# Designing a minibinder against an Ignavibacteriota ATPase

The target is an ATPase from Ignavibacteriota, possibly a single domain of that protein. Its binding site combines a strand running from Arg10 to Lys16, a helical face from Glu124 to Gln147, and the loop that follows. Nothing here is measured experimentally; all structures and binding effects are computational predictions.

Target sequence: MKREDFNKERFTLEIKVACSKEELFEYATSDGLTKWFIGHVEYKDGDGKYIEGSEVKEGDTYLWKWQKPHQIDGTVLSYQVNDHFEFTFGKDFTVKFSVEEVEPGVSSVLRLVQKNHDPNESNEFGFINCCVCWTFFLTNLKSVVEQGKDLREQEIINESFVNQ

Starting binder, 74 residues: MRPRRPLNLRVELPSEANLERVIEFLLDMAEAARRRGNPEQQGVFEEIVRYIVVRSLGDESVEAIIERVRRRRR

Co-folded model of the target and the binder:
């Protein structure tokens, strides 16, 4: 067996949230990401012009910042309102969010697939660390949407990647 | 205390060894939260572990797995 044997090729996370897929998608992209995942978003089109998150499309770029000195930039690989948002995520990864209603008008699932671009050469810690942090942030998404409660650390702590 | 809505988190990793590494890491984060005096975040990480075990390992008691990992860390 070749390539498909990799322990670090991809992981999939799913979380069920009591909202419509349209509402879930609004949280999963654009300015909605600041409510559960990051502290600041910026988006630019292919000409480098700042755009609103509602105008995001394939080929646009993003800059996402946490309150710590951590930030990440990347490219939108695929985008369809109320369906999915796929983007580059650091050097080795791509991430795709997709939304699907499970019970119409009652609940939806956010599905997150993270793929490792170079699974033979990327370190295992980065793959596992991303998975761990995503489980927390998806739990926070559910908490914010269902209860209005943000679980992130409110003070800057050097050893924590689960703050604003 | 009333039950809350279930977390309904699913985690799919390529191997059971990776899943156990994720569980260990989550328990480390829970311990770090305890040390910072944040029992709410500690509880969140522990709940995530519980859901991962139930959904992915299936045949082992969630409590037994957590206790096994805690013993190794003493």
């Amino acid at each position: 067996m070749k390539r498909e044997d990799f322990n670090k090729e991809r992981f999939t996370l799913e979380i069920k949230v009591a909202c419509s897929k349209e509402e879930l998608f609004e949280y999963a992209t654009s300015d909605g990401l600041t409510k559960w995942f990051i502290g600041h978003v910026e988006y630019k089109d292919g000409d480098g012009k700042y755009i609103e998150g509602s105008e995001v499309k394939e080929g646009d770029t993003y800059l996402w910042k946490w309150q710590k000195p951590h930030q990440i930039d990347g490219t939108v690989l695929s985008y369809q309102v109320n369906d999915h948002f796929e983007f580059t995520f650091g050097k080795d990864f791509t991430v795709k969010f997709s939304v699907e209603e499970v019970e119409p008008g009652v609940s939806s699932v956010l599905r997150l697939v993270q793929k490792n671009h170079d699974p033979n050469e990327s370190n295992e810690f980065g793959f596992i660390n991303c998975c761990v942090c995503w489980t927390f942030f998806l739990t926070n998404l559910k908490s914010v949407v269902e209860q209005g409660k943000d679980l992130r650390e409110q003070e800057i702590i050097n050893e924590s990647f689960v703050n604003q | 205390m009333r039950p809350r809505r279930p977390l309904n988190l699913r985690v799919e990793l390529p191997s059971e060894a990776n899943l156990e590494r994720v569980i260990e890491f989550l328990l480390d984060m829970a311990e770090a939260a305890r040390r910072r005096g944040n029992p709410e975040q500690q509880g969140v990480f522990e709940e995530i572990v519980r859901y991962i075990v139930v959904r992915s390992l299936g045949d082992e008691s969630v409590e037994a797995i957590i206790e096994r990992v805690r013993r190794r860390r003493r």

In the starting model, binder Asn8, Arg10 and Glu12 pair through their backbones with target Lys16, Glu14 and Thr12. The binder's first helix lies against target Ile128 and Val132, and its second against Thr135 and Phe136. Each design below is made from, and compared with, the best design so far.

## F25R/I65V

This pair is predicted to be helpful and is carried forward. Phe25, in the binder's first helix, packs against target Phe125, Asn129 and Val132. Arginine keeps the contacts with Phe125 and Val132 and hydrogen-bonds to Asn129, so its long stem and polar tip may suit this mixed surface. Position 65, in the third helix, has no steady target contact with either residue, although its contribution cannot be excluded.

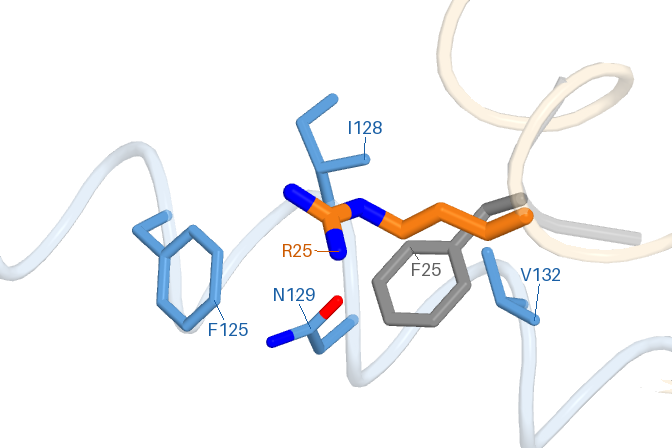
F25R beside target Phe125, Ile128, Asn129 and Val132, with the old side chain gray, the new one orange and target residues blue. Only one of the repeated predictions is pictured each time, with dashes for its possible hydrogen bonds; a bond that most other predictions lack is treated as absent in the text.

## L9S/E12L

Together these edits are predicted to be very harmful. Both lie in the binder's strand, where Leu9 rests on target Thr135 and Glu12 pairs with target Thr12. The variant cannot be placed confidently on the target. Serine removes most of a hydrophobic side chain, a plausible cause, but the edits cannot be separated.

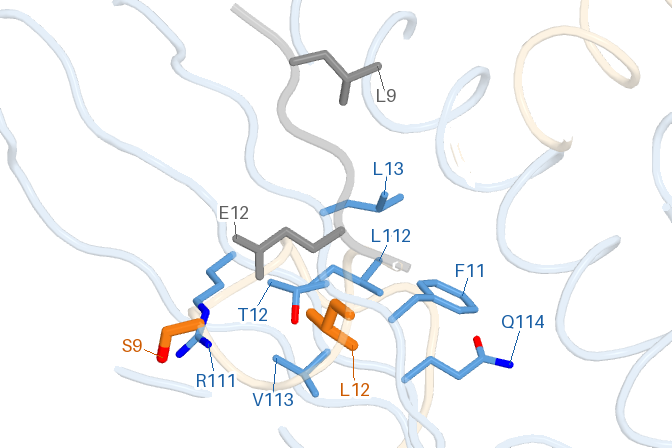
L9S/E12L laid onto the earlier pose, with target Phe11, Thr12, Leu13 and Arg111 to Gln114.

## P6Y/N8G

The prediction for these loop edits is harmless, with no clear gain, and neither is kept. Binder Asn8 by now only grazes the target strand, whereas Gly8 restores the backbone hydrogen bond to Lys16. Tyr6 loses the backbone bond from Pro6 to target Lys142, but binder Leu7 takes it up.

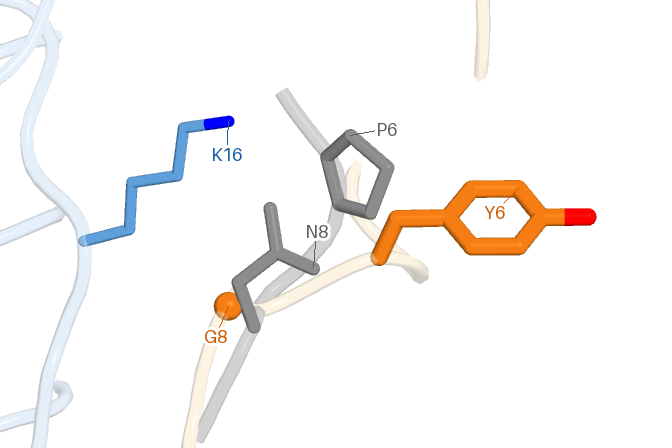
P6Y/N8G, with target Lys16.

## L7E/N18I

This design leaves predicted binding about unchanged and is set aside. Binder Leu7 packs on target Thr139, while Glu7 merely brushes Lys16. At the start of the first helix, Ile18 gives up the packing of Asn18 on target Ile128 and lightly touches Glu124 and Phe127. Neither original contact appears essential.

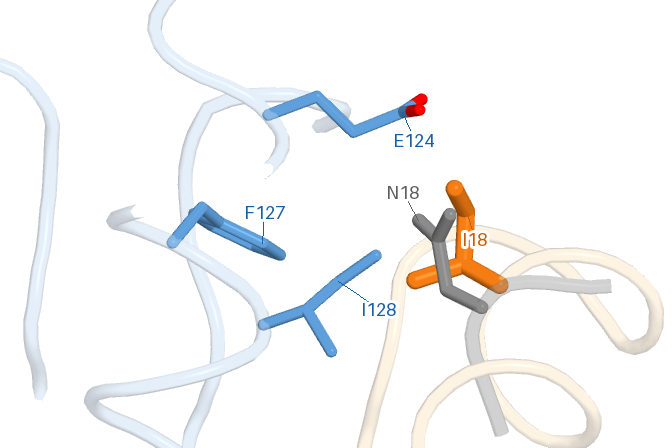
N18I, with target Glu124, Phe127 and Ile128.

## R4E/R25Y

These edits are predicted to be harmful. Binder Tyr25 still hydrogen-bonds to target Asn129 and packs more widely than arginine, reaching Ile128, so lost contacts do not explain the result. Loop position 4 only skims target Gln147 before and after. Both edits remove a positive charge, which may matter against a site with several glutamates.

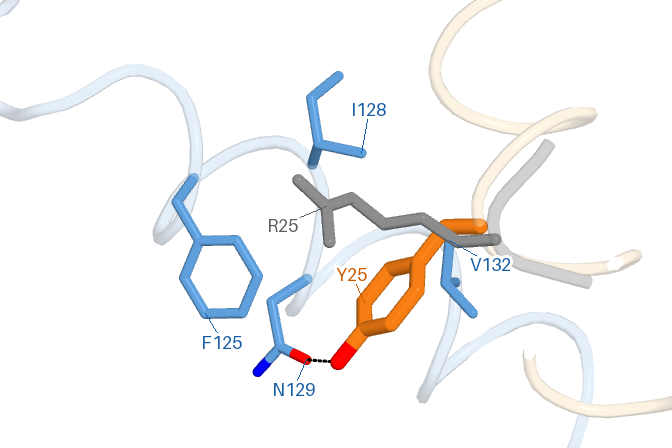
R25Y, with target Phe125, Ile128, Asn129 and Val132.

## E12L/L13F

A very harmful effect is predicted here, and no reliable binding pose emerges. Binder Leu13, just past the strand, normally sits against target Phe11 and Cys131, where a rigid phenyl ring may not fit. E12L also accompanies the earlier collapse with L9S, however, and could itself be responsible.

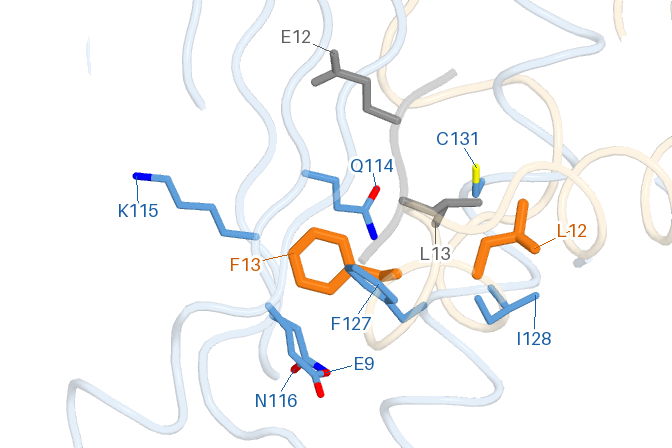
E12L/L13F laid onto the earlier pose, with nearby target residues including Phe127, Ile128 and Cys131.

## L7W/L13S

This combination is predicted to be very harmful, and the model again cannot settle on a pose. Serine is too small and polar to replace the packing of binder Leu13 on target Phe11 and Cys131. Leu7 has tolerated glutamate, which points toward position 13, though a bulky tryptophan near target Thr139 could cause its own difficulty.

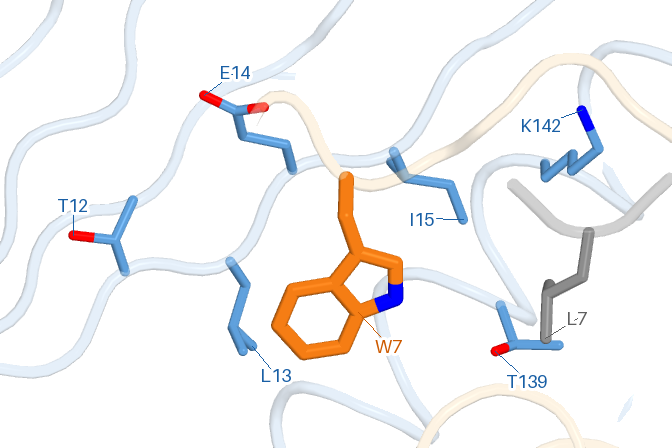
L7W laid onto the earlier pose, with target Thr12 to Ile15, Thr139 and Lys142.

## N8G/Y51I

Predicted to be helpful, these edits join F25R/I65V in the best design so far. Gly8 again forms the backbone bond to target Lys16, and binder Leu9 shifts from target Thr135 to Ile15. Glycine's flexibility may let the loop follow the target strand. Position 51, in the second helix, makes no lasting target contact, but since N8G gives no gain alongside P6Y, Y51I may contribute indirectly.

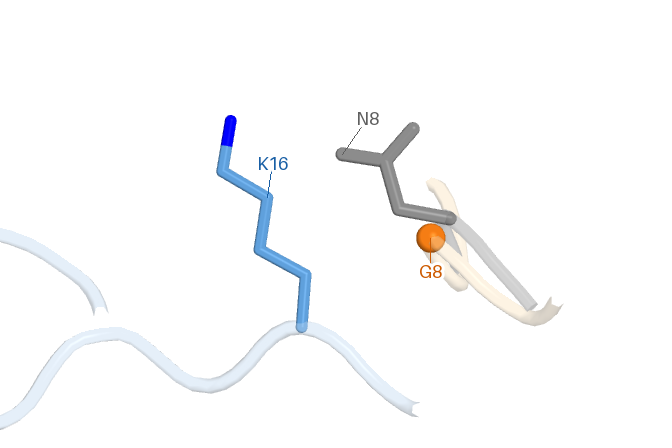
N8G, with target Lys16.

## P6Y/M29Q

The pair is predicted to be very harmful. Met29, in the binder's first helix, only lightly touches target Val132 and Ser160. Gln29 packs on Val162 instead, while binder Leu13 loses target Phe127 and binder Val22 loses Ile128. Tyr6 makes no steady contact and has been tolerated before, so M29Q is the likelier cause, perhaps because methionine supports the binder's hydrophobic packing.

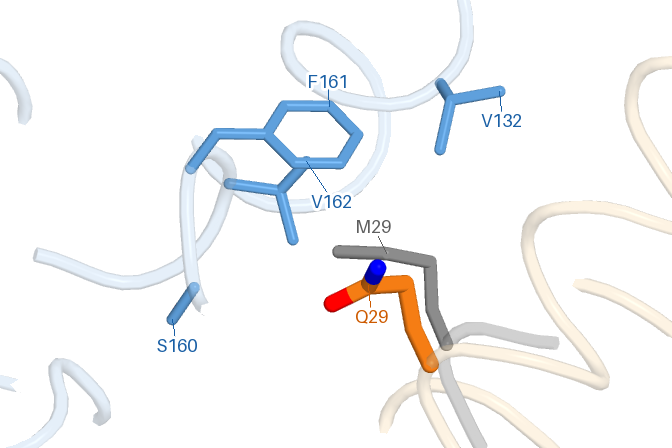
M29Q, with target Val132, Ser160, Phe161 and Val162.

## E12P/S15N

These substitutions are predicted to be very harmful. Binder Pro12 still touches target Thr12, but the backbone hydrogen bond is gone, as expected of a residue without an amide hydrogen. Neighboring Leu13 loses target Phe11, Phe127 and Cys131. Asn15 gains only glancing loop contacts with target Asp5 and Asn7, making broken strand pairing the more plausible explanation.

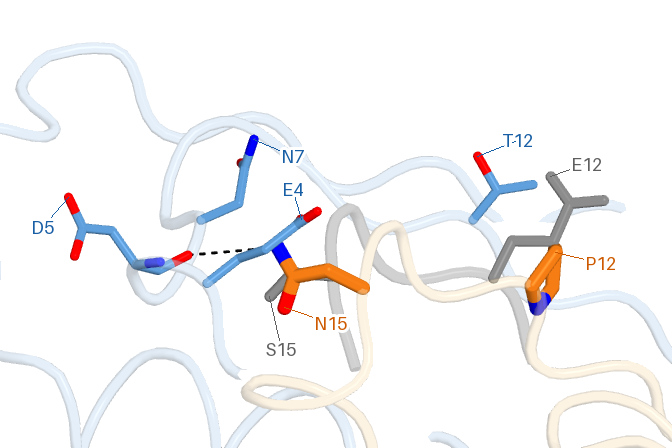
E12P/S15N, with target Glu4, Asp5, Asn7 and Thr12.

## P6Y/L26T

The edits are predicted to be harmless but bring no gain, and are not retained. Shortening Leu26 to threonine, in the binder's first helix, reduces its packing on target Val132 to a light touch. Tyr6, like Pro6, just grazes target Lys142. Binder Leu9 regains target Thr135, which may compensate.

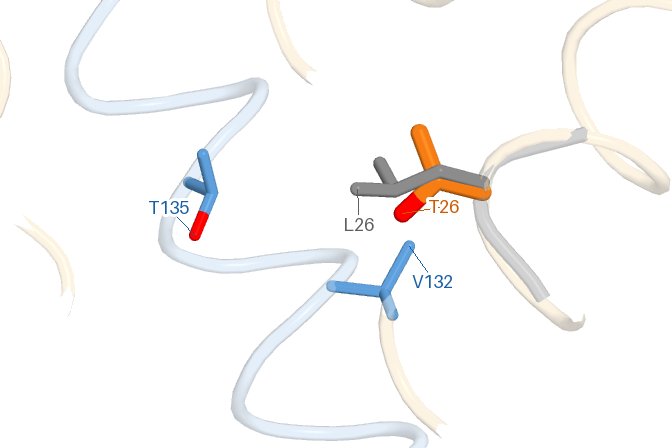
L26T, with target Val132 and Thr135.

## R4K/E40I

This design is also predicted to be harmless without improving binding, so it is not adopted. Glu40, in the binder's second helix, forms a salt bridge with target Lys149 and packs on Leu151. Isoleucine scarcely reaches either, suggesting that the bridge adds little. Lys4 preserves the charge of Arg4 and likewise stays clear of the target.

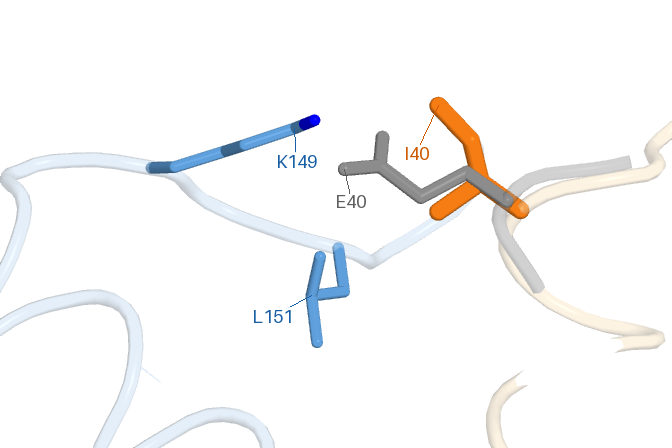
E40I, with target Lys149 and Leu151.

## N18V/E24F

No real change is predicted, and the best design so far stands. Binder Val18 packs on target Phe6 and Ile128, where Asn18 makes little contact. This gain may be offset as binder Leu13 loses target Phe127 and Cys131, and Val22 loses target Val132. Position 24, also in the first helix, has no steady target contact with either residue.

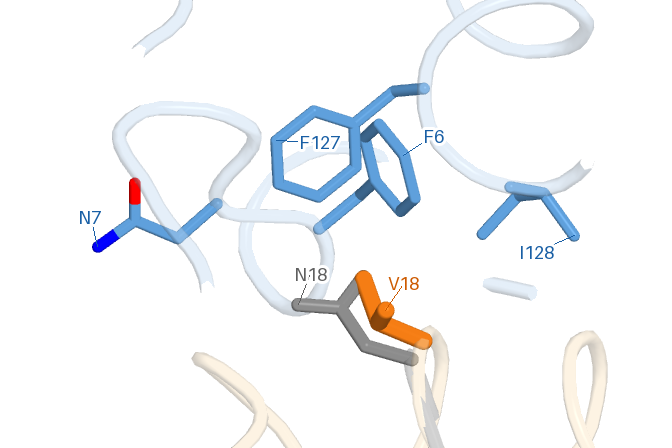
N18V, with target Phe6, Asn7, Phe127 and Ile128.

## V22W/M29N

These first-helix edits are predicted to be very harmful. Binder Val22 nestles against target Ile128, Cys131 and Val132. Tryptophan trades Ile128 for Thr135, and binder Leu13 loses Phe127 and Cys131, consistent with crowding. Asn29 hydrogen-bonds to target Ser160, but it is another polar replacement for methionine and may share the blame.

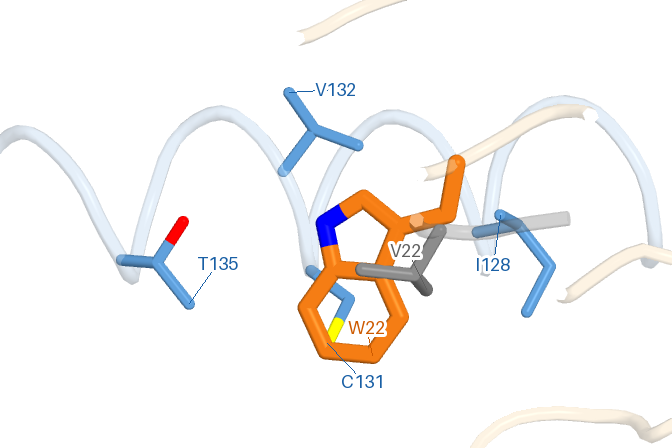
V22W, with target Ile128, Cys131, Val132 and Thr135.

## R5L/E40V

Harmless but no better is the prediction for this pair, which is not kept. Binder Val40 gives up the salt bridge to target Lys149, again without evident cost. In the opening loop, Leu5 packs on target Thr139, whereas Arg5 only brushes Glu146 and Gln147.

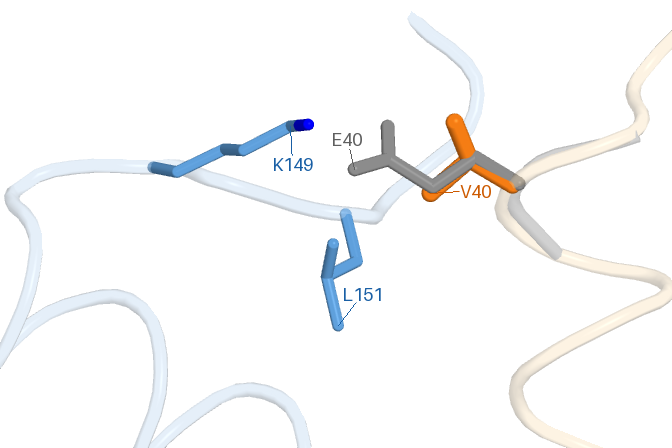
E40V, with target Lys149 and Leu151.

## L9V/R72N

This design is predicted to be very harmful. Binder Val9 packs on target Thr135 and Leu138 in place of Ile15, while Gly8 loses its bond to Lys16 and Leu7 leaves Thr139. Position 72, in the third helix, has no steady target contact, so L9V is the likelier cause. Valine suits strands and is hydrophobic, but may lack the length or shape needed here.

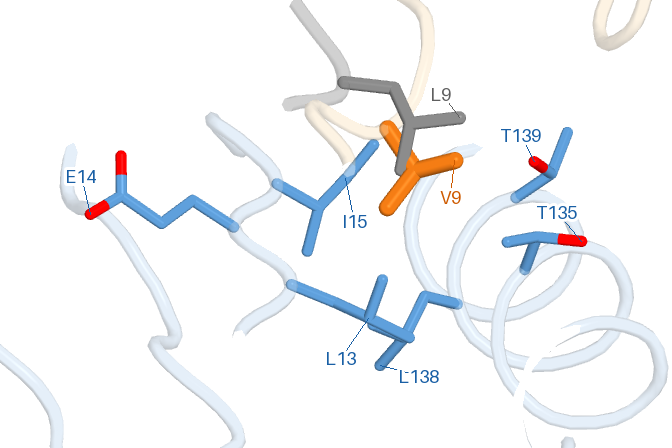
L9V, with target Leu13 to Ile15, Thr135, Leu138 and Thr139.

## L9Q/M29F

The predicted effect is very harmful, leaving no trustworthy pose. Glutamine puts a polar amide where binder Leu9 meets target Ile15. Phenylalanine keeps position 29 hydrophobic but is bulkier and stiffer than methionine near target Val132 and Ser160. Either could account for the loss.

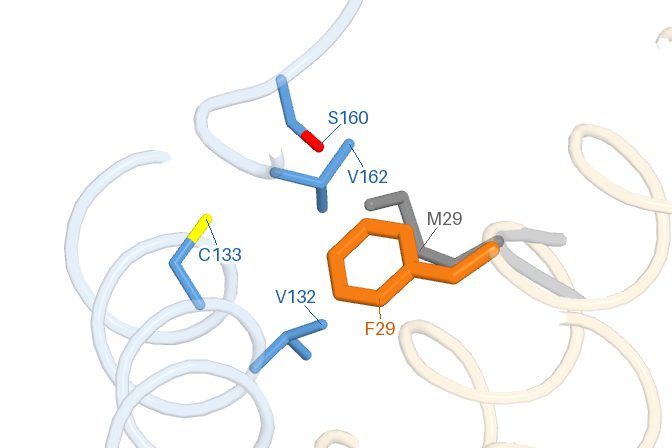
M29F laid onto the earlier pose, with target Val132, Cys133, Ser160 and Val162.

## R4F/R10G

These edits are predicted to be very harmful, and the binder's placement becomes uncertain. Binder Arg10 both pairs with the backbone of target Glu14 and packs against it. Glycine removes that packing and may loosen the middle of the strand. Arg4 has no steady contact, though losing its charge could also matter.

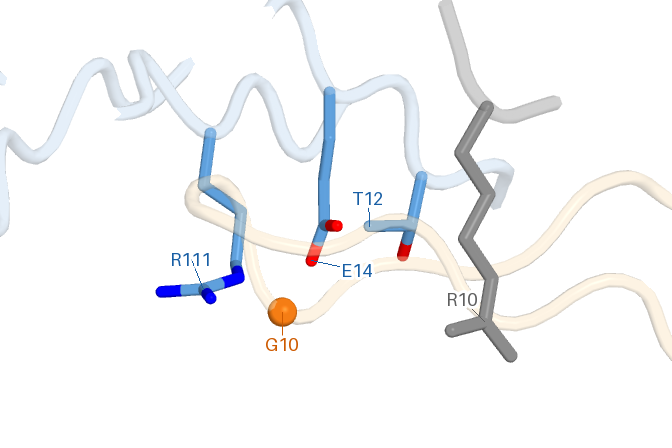
R10G laid onto the earlier pose, with target Thr12, Glu14 and Arg111.

## The resulting design

The best design overall carries N8G/F25R/Y51I/I65V. It is predicted to bind far better than the starting design, with a confidently modelled interface.

Final sequence: MRPRRPLGLRVELPSEANLERVIERLLDMAEAARRRGNPEQQGVFEEIVRIIVVRSLGDESVEAVIERVRRRRR

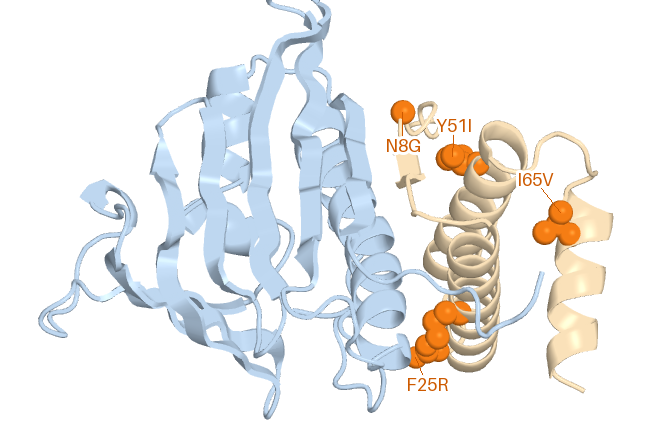
The final complex, with the target pale blue, the binder pale orange and the changed side chains as orange spheres.

## What the target wants from a binder

The predictions favor an unbroken strand pairing, with binder Gly8, Arg10 and Glu12 bonded to the backbones of target Lys16, Glu14 and Thr12. Beside it they favor leucine at position 9, against target Ile15, and at position 13, against Phe11, Phe127 and Cys131. Every design that alters positions 9, 10, 12 or 13 fares much worse, although each also carries a second edit. Glycine at 10 and proline at 12 are best avoided.

In the binder's first helix, the predictions favor a compact hydrophobic residue at 22, methionine at 29, and arginine over an aromatic ring at 25, although its bond to target Asn129 does not persist in the final model. Binder Gln41 and Phe45 on target Phe136, Ile48 on Thr135, and the salt bridges from Arg21 to Glu124 and Arg36 to Glu153 complete the modelled interface, but remain untested. Binder positions 5, 6, 18, 24, 26 and 40 appear more permissive. New contacts there bring no clear predicted gain, and added bulk or polarity should be avoided wherever it displaces Leu9, Leu13 or Val22.